The target is an HMA domain-containing protein from Actinomycetota.

Target sequence: MTTSIYTVIGMTCEHCVNSVSTEVGNLAGVKRVEVALDTGRVTVMSQGPLAAGQVAAAVEEAGYELATSGSGATR

Starting nanobody, numbered sequentially rather than by an antibody scheme: QVQLQESGGGLVQAGGSLRLSCAASGIEGIPYDAAWYRQTPGKQRERIAIIRSSGSIDYVDSVKGRFTISRDDAKNTMYLQMNSLIPEDTAVYYCNLLVNTGGRATLFWGRGTQVTVSS

Predicted starting complex, target first:
Amino acid sequence: MTTSIYTVIGMTCEHCVNSVSTEVGNLAGVKRVEVALDTGRVTVMSQGPLAAGQVAAAVEEAGYELATSGSGATR
Amino acid sequence: QVQLQESGGGLVQAGGSLRLSCAASGIEGIPYDAAWYRQTPGKQRERIAIIRSSGSIDYVDSVKGRFTISRDDAKNTMYLQMNSLIPEDTAVYYCNLLVNTGGRATLFWGRGTQVTVSS
């Protein structure tokens, strides 16, 4: 079981939080998703590591953006 | 804290029926949306039925008229009655809860139960 933490930009309502939860939760291997509106934090529990691009794509499908600052991402 | 336990899967002949159950613990009367998904190898999980906290129910066309979702709020258990099963219904079936309290949403998956429909 692997725990990964992400920050999502632009969530301002409970429907936003439900949409992000649903799209991220449908990724392969994901067992649990917790999304907090007040911080934008998304905590994902999965059976194996998630590719960073998969999570970003799921968040974009929900209509929002994954924050890339402070995560150590290289571009 | 929240745990989901699916049961009722198995092997069944085409034309037969199965009833899946999903027992939820740790939700303590909190409103939730509940859904059944299914997954065949090599494909993404597909939501096939949902019952929302409002009581609103939707199905995908491929199961409409054959599958019925229901919920027992006293037991926090969701059901999927599957009638007139066909081999194309063969999949792993997952229950899914979405709980939202105070701007925090938590989505939970069950571990899945295999349904195999033989011709």

All structures here are computed, and every effect on binding is an estimate that awaits experimental testing.

## Variant 1: position 107

The edit is L to F at position 107, in the binder's CDR3. L107 rests against S21 on a target helix and forms a backbone hydrogen bond with V33 on a target strand. According to the model, the edit decreases binding, so the starting design remains the baseline. The variant cannot be placed reliably on the target, which leaves the cause unclear.

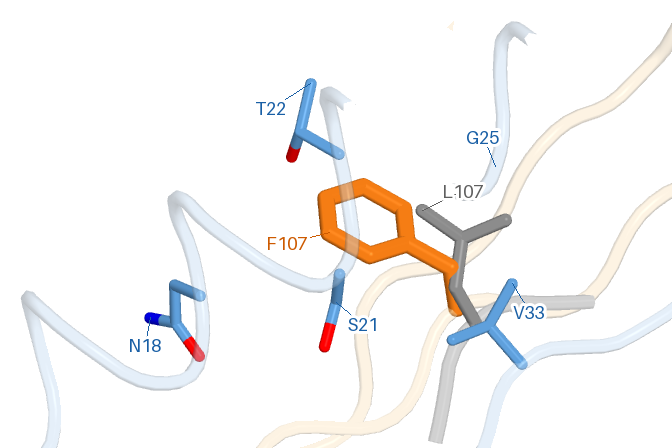
L to F at position 107, overlaid on the earlier pose near S21, T22 and V33, with the old side chain gray, the new one orange and target residues blue. Dashes in these pictures mark polar contacts in a single prediction; the text goes by what most predictions agree on, which may be fewer bonds.

## Variant 2: position 105

Next is A to I at position 105, also in CDR3. A105 touches target V17 and pairs its backbone with target V35. The predicted verdict is strongly destabilizing, and the edit is dropped. No dependable pose emerges. With the backbone held against the strand, there is probably little room for a branched side chain facing the helix.

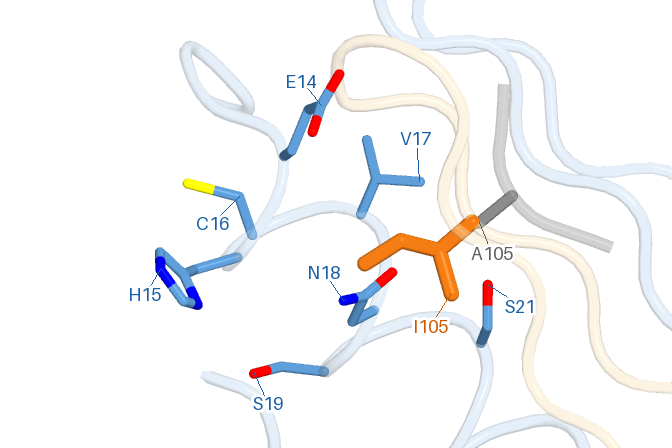
A to I at position 105, overlaid on the earlier pose near target E14, V17, N18 and S21.

## Variant 3: position 104

The edit is R to G at position 104, where the CDR3 arginine forms a salt bridge with target E34. This binder is predicted to bind more strongly and becomes the baseline.

G104 only grazes target V17 and V35 through L37. Binder N100 also loses its hydrogen bond to target N18, and A105 its contact with V17. These losses do not explain a gain, though an exposed salt bridge may not repay the cost of desolvating and ordering an arginine.

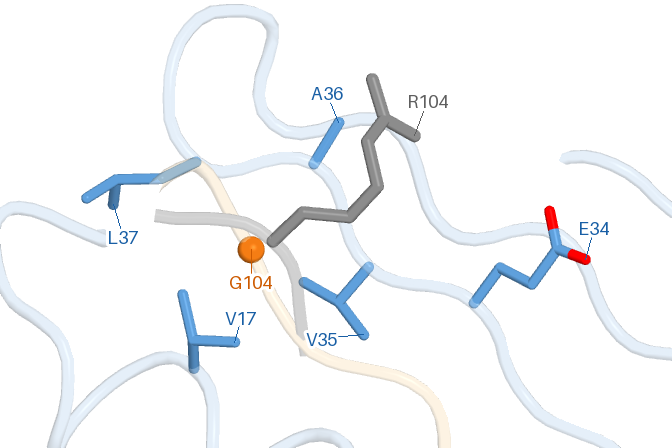
R to G at position 104, beside target E34, V35, A36 and L37.

## Variant 4: positions 53 and 106

Two edits come together: S to R at position 53 and T to S at position 106. S53, in CDR2, has no consistent target contact, while T106, in CDR3, lies against target R32 and E34. The modeled complex is likely tighter, and both edits enter the baseline.

R53 forms a salt bridge with target E14, whereas S106 only brushes V33 and E34. The binder's N100 and A105 regain their contacts. The new charge pair is a plausible cause, but this variant cannot separate the edits.

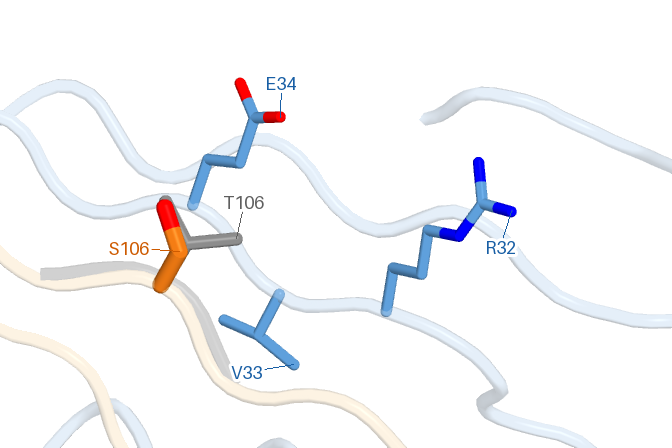
T to S at position 106, beside target R32, V33 and E34.

## Variant 5: position 30

The edit is I to L at position 30, a CDR1 residue with no lasting hold on the target. In the model, binding is essentially unaffected, and I30 stays. L30 makes no regular contact either, although binder A105 loses touch with target V17. Exchanging similar hydrophobic residues away from the interface probably matters little.

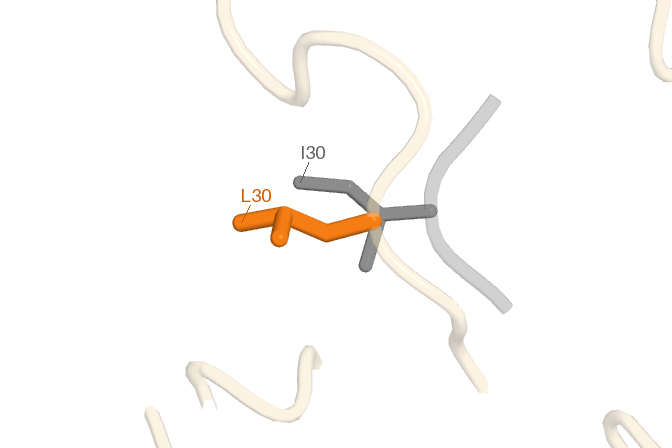
I to L at position 30, with no target residue close enough to draw.

## Variant 6: positions 104 and 106

This variant combines G to Y at position 104 with S to H at position 106. Both old residues only skim the target, mainly along its strand. The computed verdict is neutral, and the baseline stands.

Y104 lies against target E34 and A36, and H106 against E34, while binder R45 loses its hydrogen bond to the backbone of target L27. Rings evidently fit along this face of the strand, but the added contact brings no net predicted benefit.

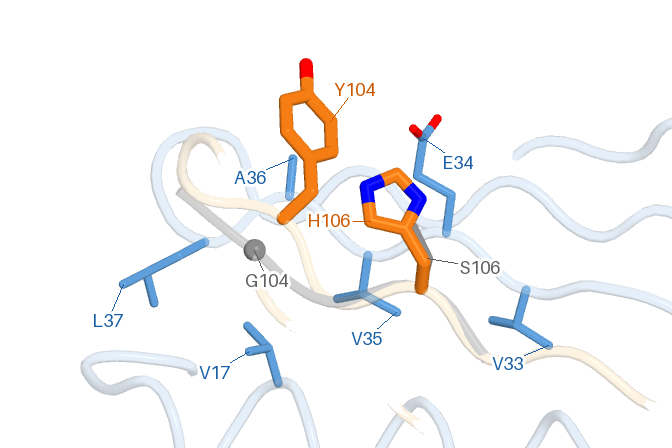
G to Y at position 104 and S to H at position 106, along target V33 through L37.

## Variant 7: positions 98 and 103

The edits, both in CDR3, are L to Q at position 98 and G to L at position 103. L98 touches target N18, and G103 forms a backbone hydrogen bond with target L37. This binder is expected to bind more weakly than the baseline and is set aside.

Q98 hydrogen-bonds to target N18, S21 and T22, and L103 keeps the backbone bond, but binder R45 loses its bond to L27. New hydrogen bonds may merely replace those made with water, and leucine may constrain the loop. Neither edit can be singled out.

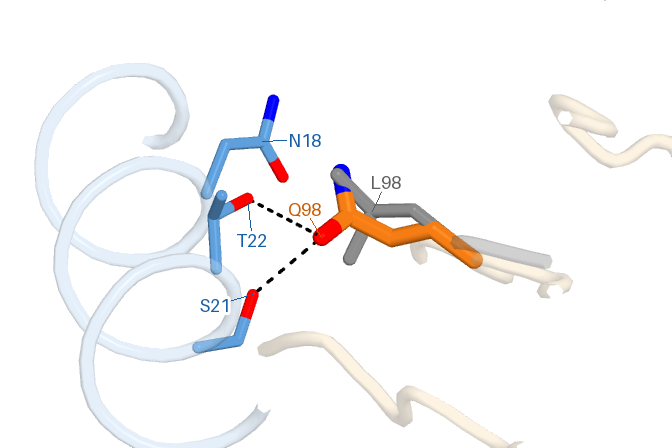
L to Q at position 98, beside target N18, S21 and T22.

## Variant 8: position 108

The edit is F to H at position 108, where the CDR3 phenylalanine rests against target R32. Predicted binding is about on par with the baseline, so F108 stays. H108 keeps the R32 contact, and binder S106 settles against target E34. A smaller, more polar ring seems to serve equally well.

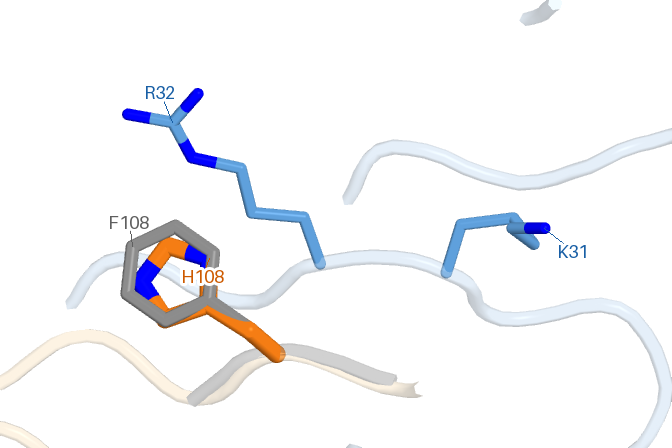
F to H at position 108, beside target K31 and R32.

## Variant 9: position 107

Here the edit is L to M at position 107, replacing the leucine that meets target S21 and V33. According to the model, it decreases binding, and L107 is retained. M107 keeps both contacts and reaches target T22, but binder A105 loses V17. The flexible methionine may cost more to hold in place, or may shift the neighboring backbone.

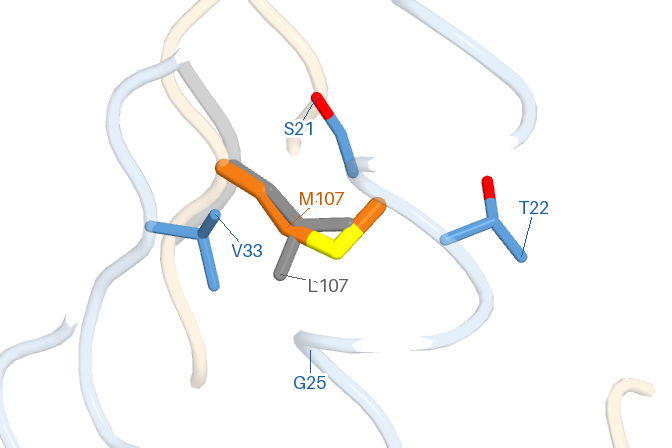
L to M at position 107, near target S21, T22, G25 and V33.

## Variant 10: position 106

The edit is S to T at position 106, restoring the starting residue where serine lightly touches target V33 and E34. The predicted verdict is neutral, and S106 stays. T106 again lies against target R32 and E34. Since this reversal makes little difference, the gain in variant 4 probably comes from R53.

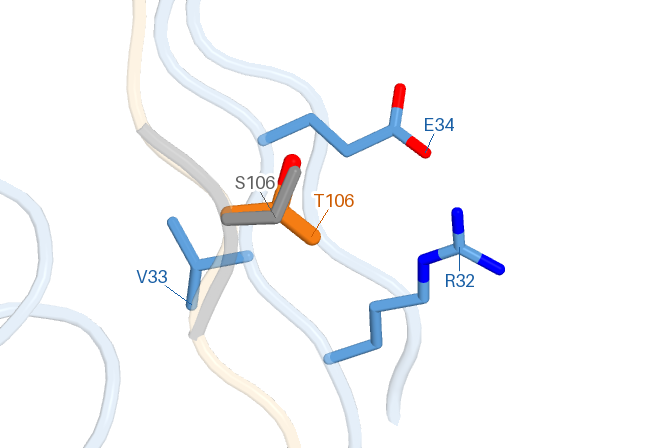
S to T at position 106, beside target R32, V33 and E34.

## Variant 11: positions 106 and 108

This variant pairs S to L at position 106 with F to L at position 108. S106 has only a glancing contact with the target strand, and F108 touches target R32. The binder is predicted to bind more strongly, and both leucines join the baseline.

L106 lies across target R32 and E34, and L108 keeps the R32 contact. Binder R45 loses its hydrogen bonds to the backbone of target G25 and L27. Charged side chains have nonpolar stems, which the leucines may cover well, though the credit belongs to the pair.

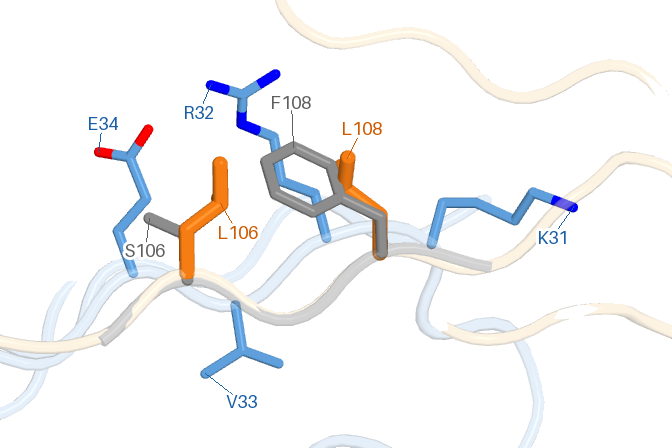
S to L at position 106 and F to L at position 108, along target K31 through E34.

## Variant 12: positions 104 and 106

The edits are G to R at position 104 and L to T at position 106. G104 sits lightly near target V35 through L37, and L106 covers R32 and E34. The modeled complex is likely looser, so the baseline holds.

R104 restores the salt bridge with target E34 and touches A36, while T106 meets the same residues as leucine. The result agrees with variant 3 in disfavoring arginine, but lost nonpolar surface at position 106 could also contribute.

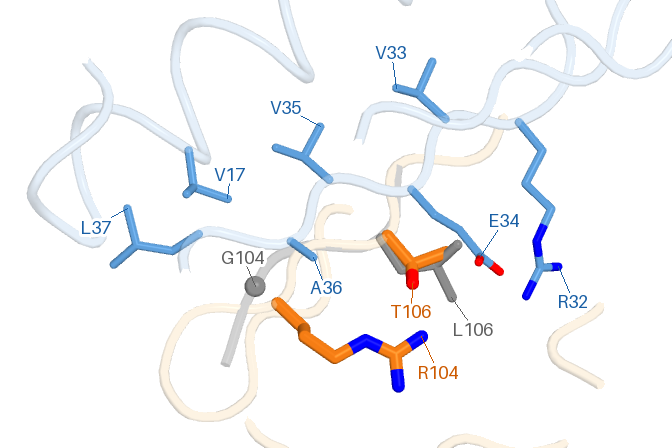
G to R at position 104 and L to T at position 106, along target R32 through L37.

## Variant 13: position 107

L to F at position 107 returns, now on the current baseline, where L107 still contacts target S21 and V33. The model leaves binding about unchanged, and leucine stays. F107 keeps those contacts and extends to target T22 and G25. The ring can therefore fit, and the contrast with variant 1 suggests that its effect depends on the surrounding sequence.

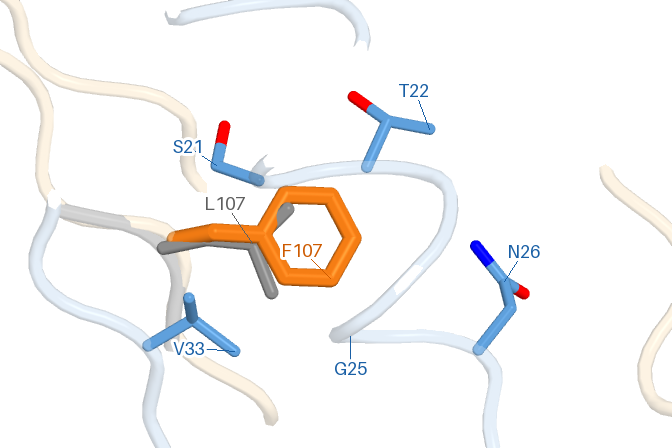
L to F at position 107, near target S21, T22, G25 and V33.

## Variant 14: positions 105 and 106

The edits are A to I at position 105 and L to D at position 106. A105 contacts target V17 and V35, and L106 lies over R32 and E34. The computed verdict is strongly destabilizing, and neither edit is kept.

The model finds no trustworthy placement. Isoleucine alone causes a similarly large predicted loss in variant 2, so it may be sufficient here. Aspartate could add repulsion from target E34, but its share is unknown.

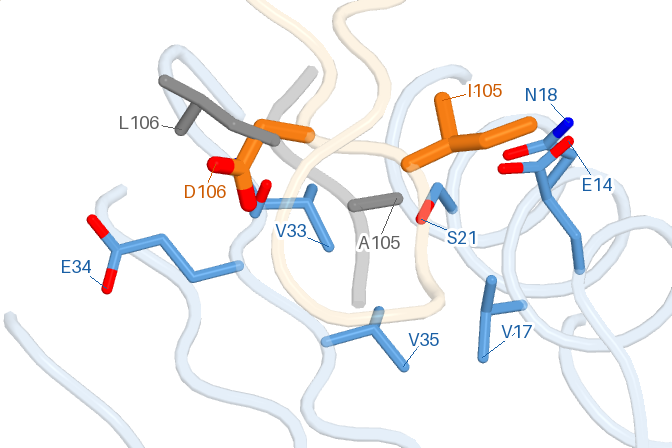
A to I at position 105 and L to D at position 106, overlaid on the earlier pose near target V17, S21, E34 and V35.

## Variant 15: positions 98 and 103

This variant makes L to Y at position 98 and G to N at position 103. L98 touches target N18, and G103 pairs with the backbone of target L37. It is predicted to bind about as strongly as the baseline, which is retained.

Y98 adds a hydrogen bond to N18. N103 keeps the L37 bond and hydrogen-bonds to both the backbone and side chain of target D38. Meanwhile, binder N100 switches its hydrogen bond from N18 to E14, and A105 loses V17. The gains and losses may cancel.

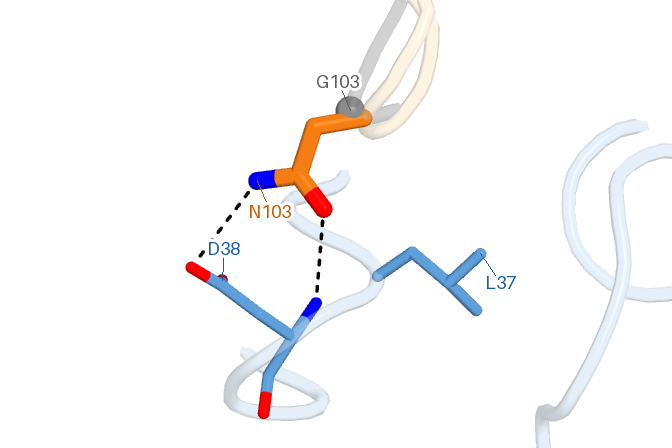
G to N at position 103, beside target L37 and D38.

## Variant 16: position 105

The edit is A to D at position 105, replacing the methyl group that touches target V17. The modeled complex is likely far looser, and alanine stays. Its binding pose is unresolved. Aspartate would put a charge against a nonpolar residue and, like isoleucine, probably needs more space than the site offers.

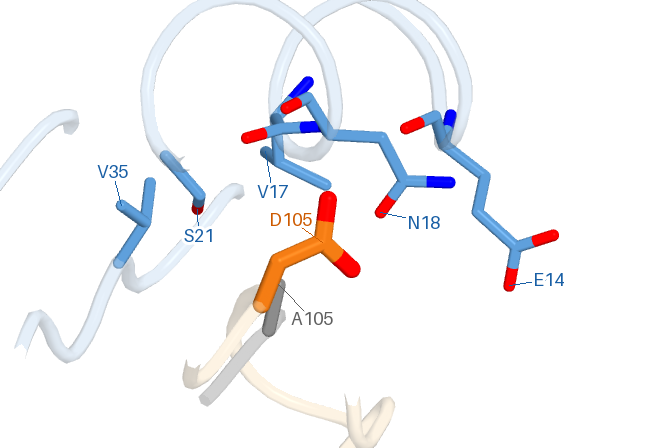
A to D at position 105, overlaid on the earlier pose near target E14, V17 and V35.

## Variant 17: position 108

The edit is L to V at position 108, where leucine rests against target R32. According to the model, it increases binding, and the variant becomes the baseline. V108 keeps the R32 contact, and binder R45 recovers its hydrogen bonds to the backbone of target G25 and L27. Valine is compact and favors an extended backbone, which may help this segment align with the target strand.

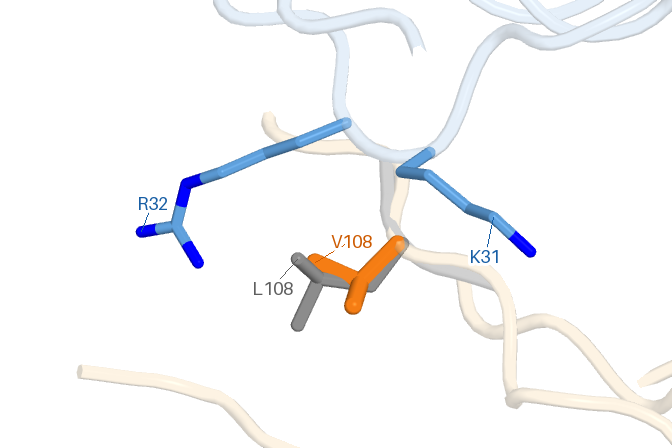
L to V at position 108, beside target K31 and R32.

## The final design

Variant 17 is the best overall, with a confidently modeled interface and far better predicted binding than the start. It carries R53, G104, L106 and V108.

Final sequence: QVQLQESGGGLVQAGGSLRLSCAASGIEGIPYDAAWYRQTPGKQRERIAIIRRSGSIDYVDSVKGRFTISRDDAKNTMYLQMNSLIPEDTAVYYCNLLVNTGGGALLVWGRGTQVTVSS

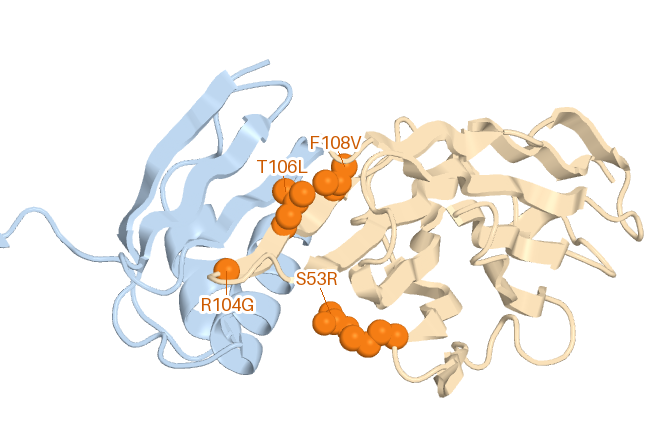
The whole final complex, with the target pale blue, the binder pale orange and side chains that differ from the start as orange spheres.

## What this target wants

The predictions favor a binder that runs alongside the target's strand. The backbones of binder G103, A105, L107 and W109 hydrogen-bond to target L37, V35, V33 and K31, respectively. Binder L98 and N100 meet the helix at N18, while framework R45 and W109 hold the backbone around target G25.

Facing the helix, the models favor tiny alanine at position 105 and leucine at 107, where phenylalanine is at best neutral. Over target R32 and E34, they favor aliphatic side chains, with leucine at 106 and valine at 108. Glycine suits position 104. Arginine at 53 appears helpful, although its salt bridge to target E14 is not among the final model's contacts.

Above all, the predictions argue against bulk or negative charge at position 105, and also against methionine at 107 and arginine at 104. Extra hydrogen bonds or salt bridges alone do not reliably improve predicted binding.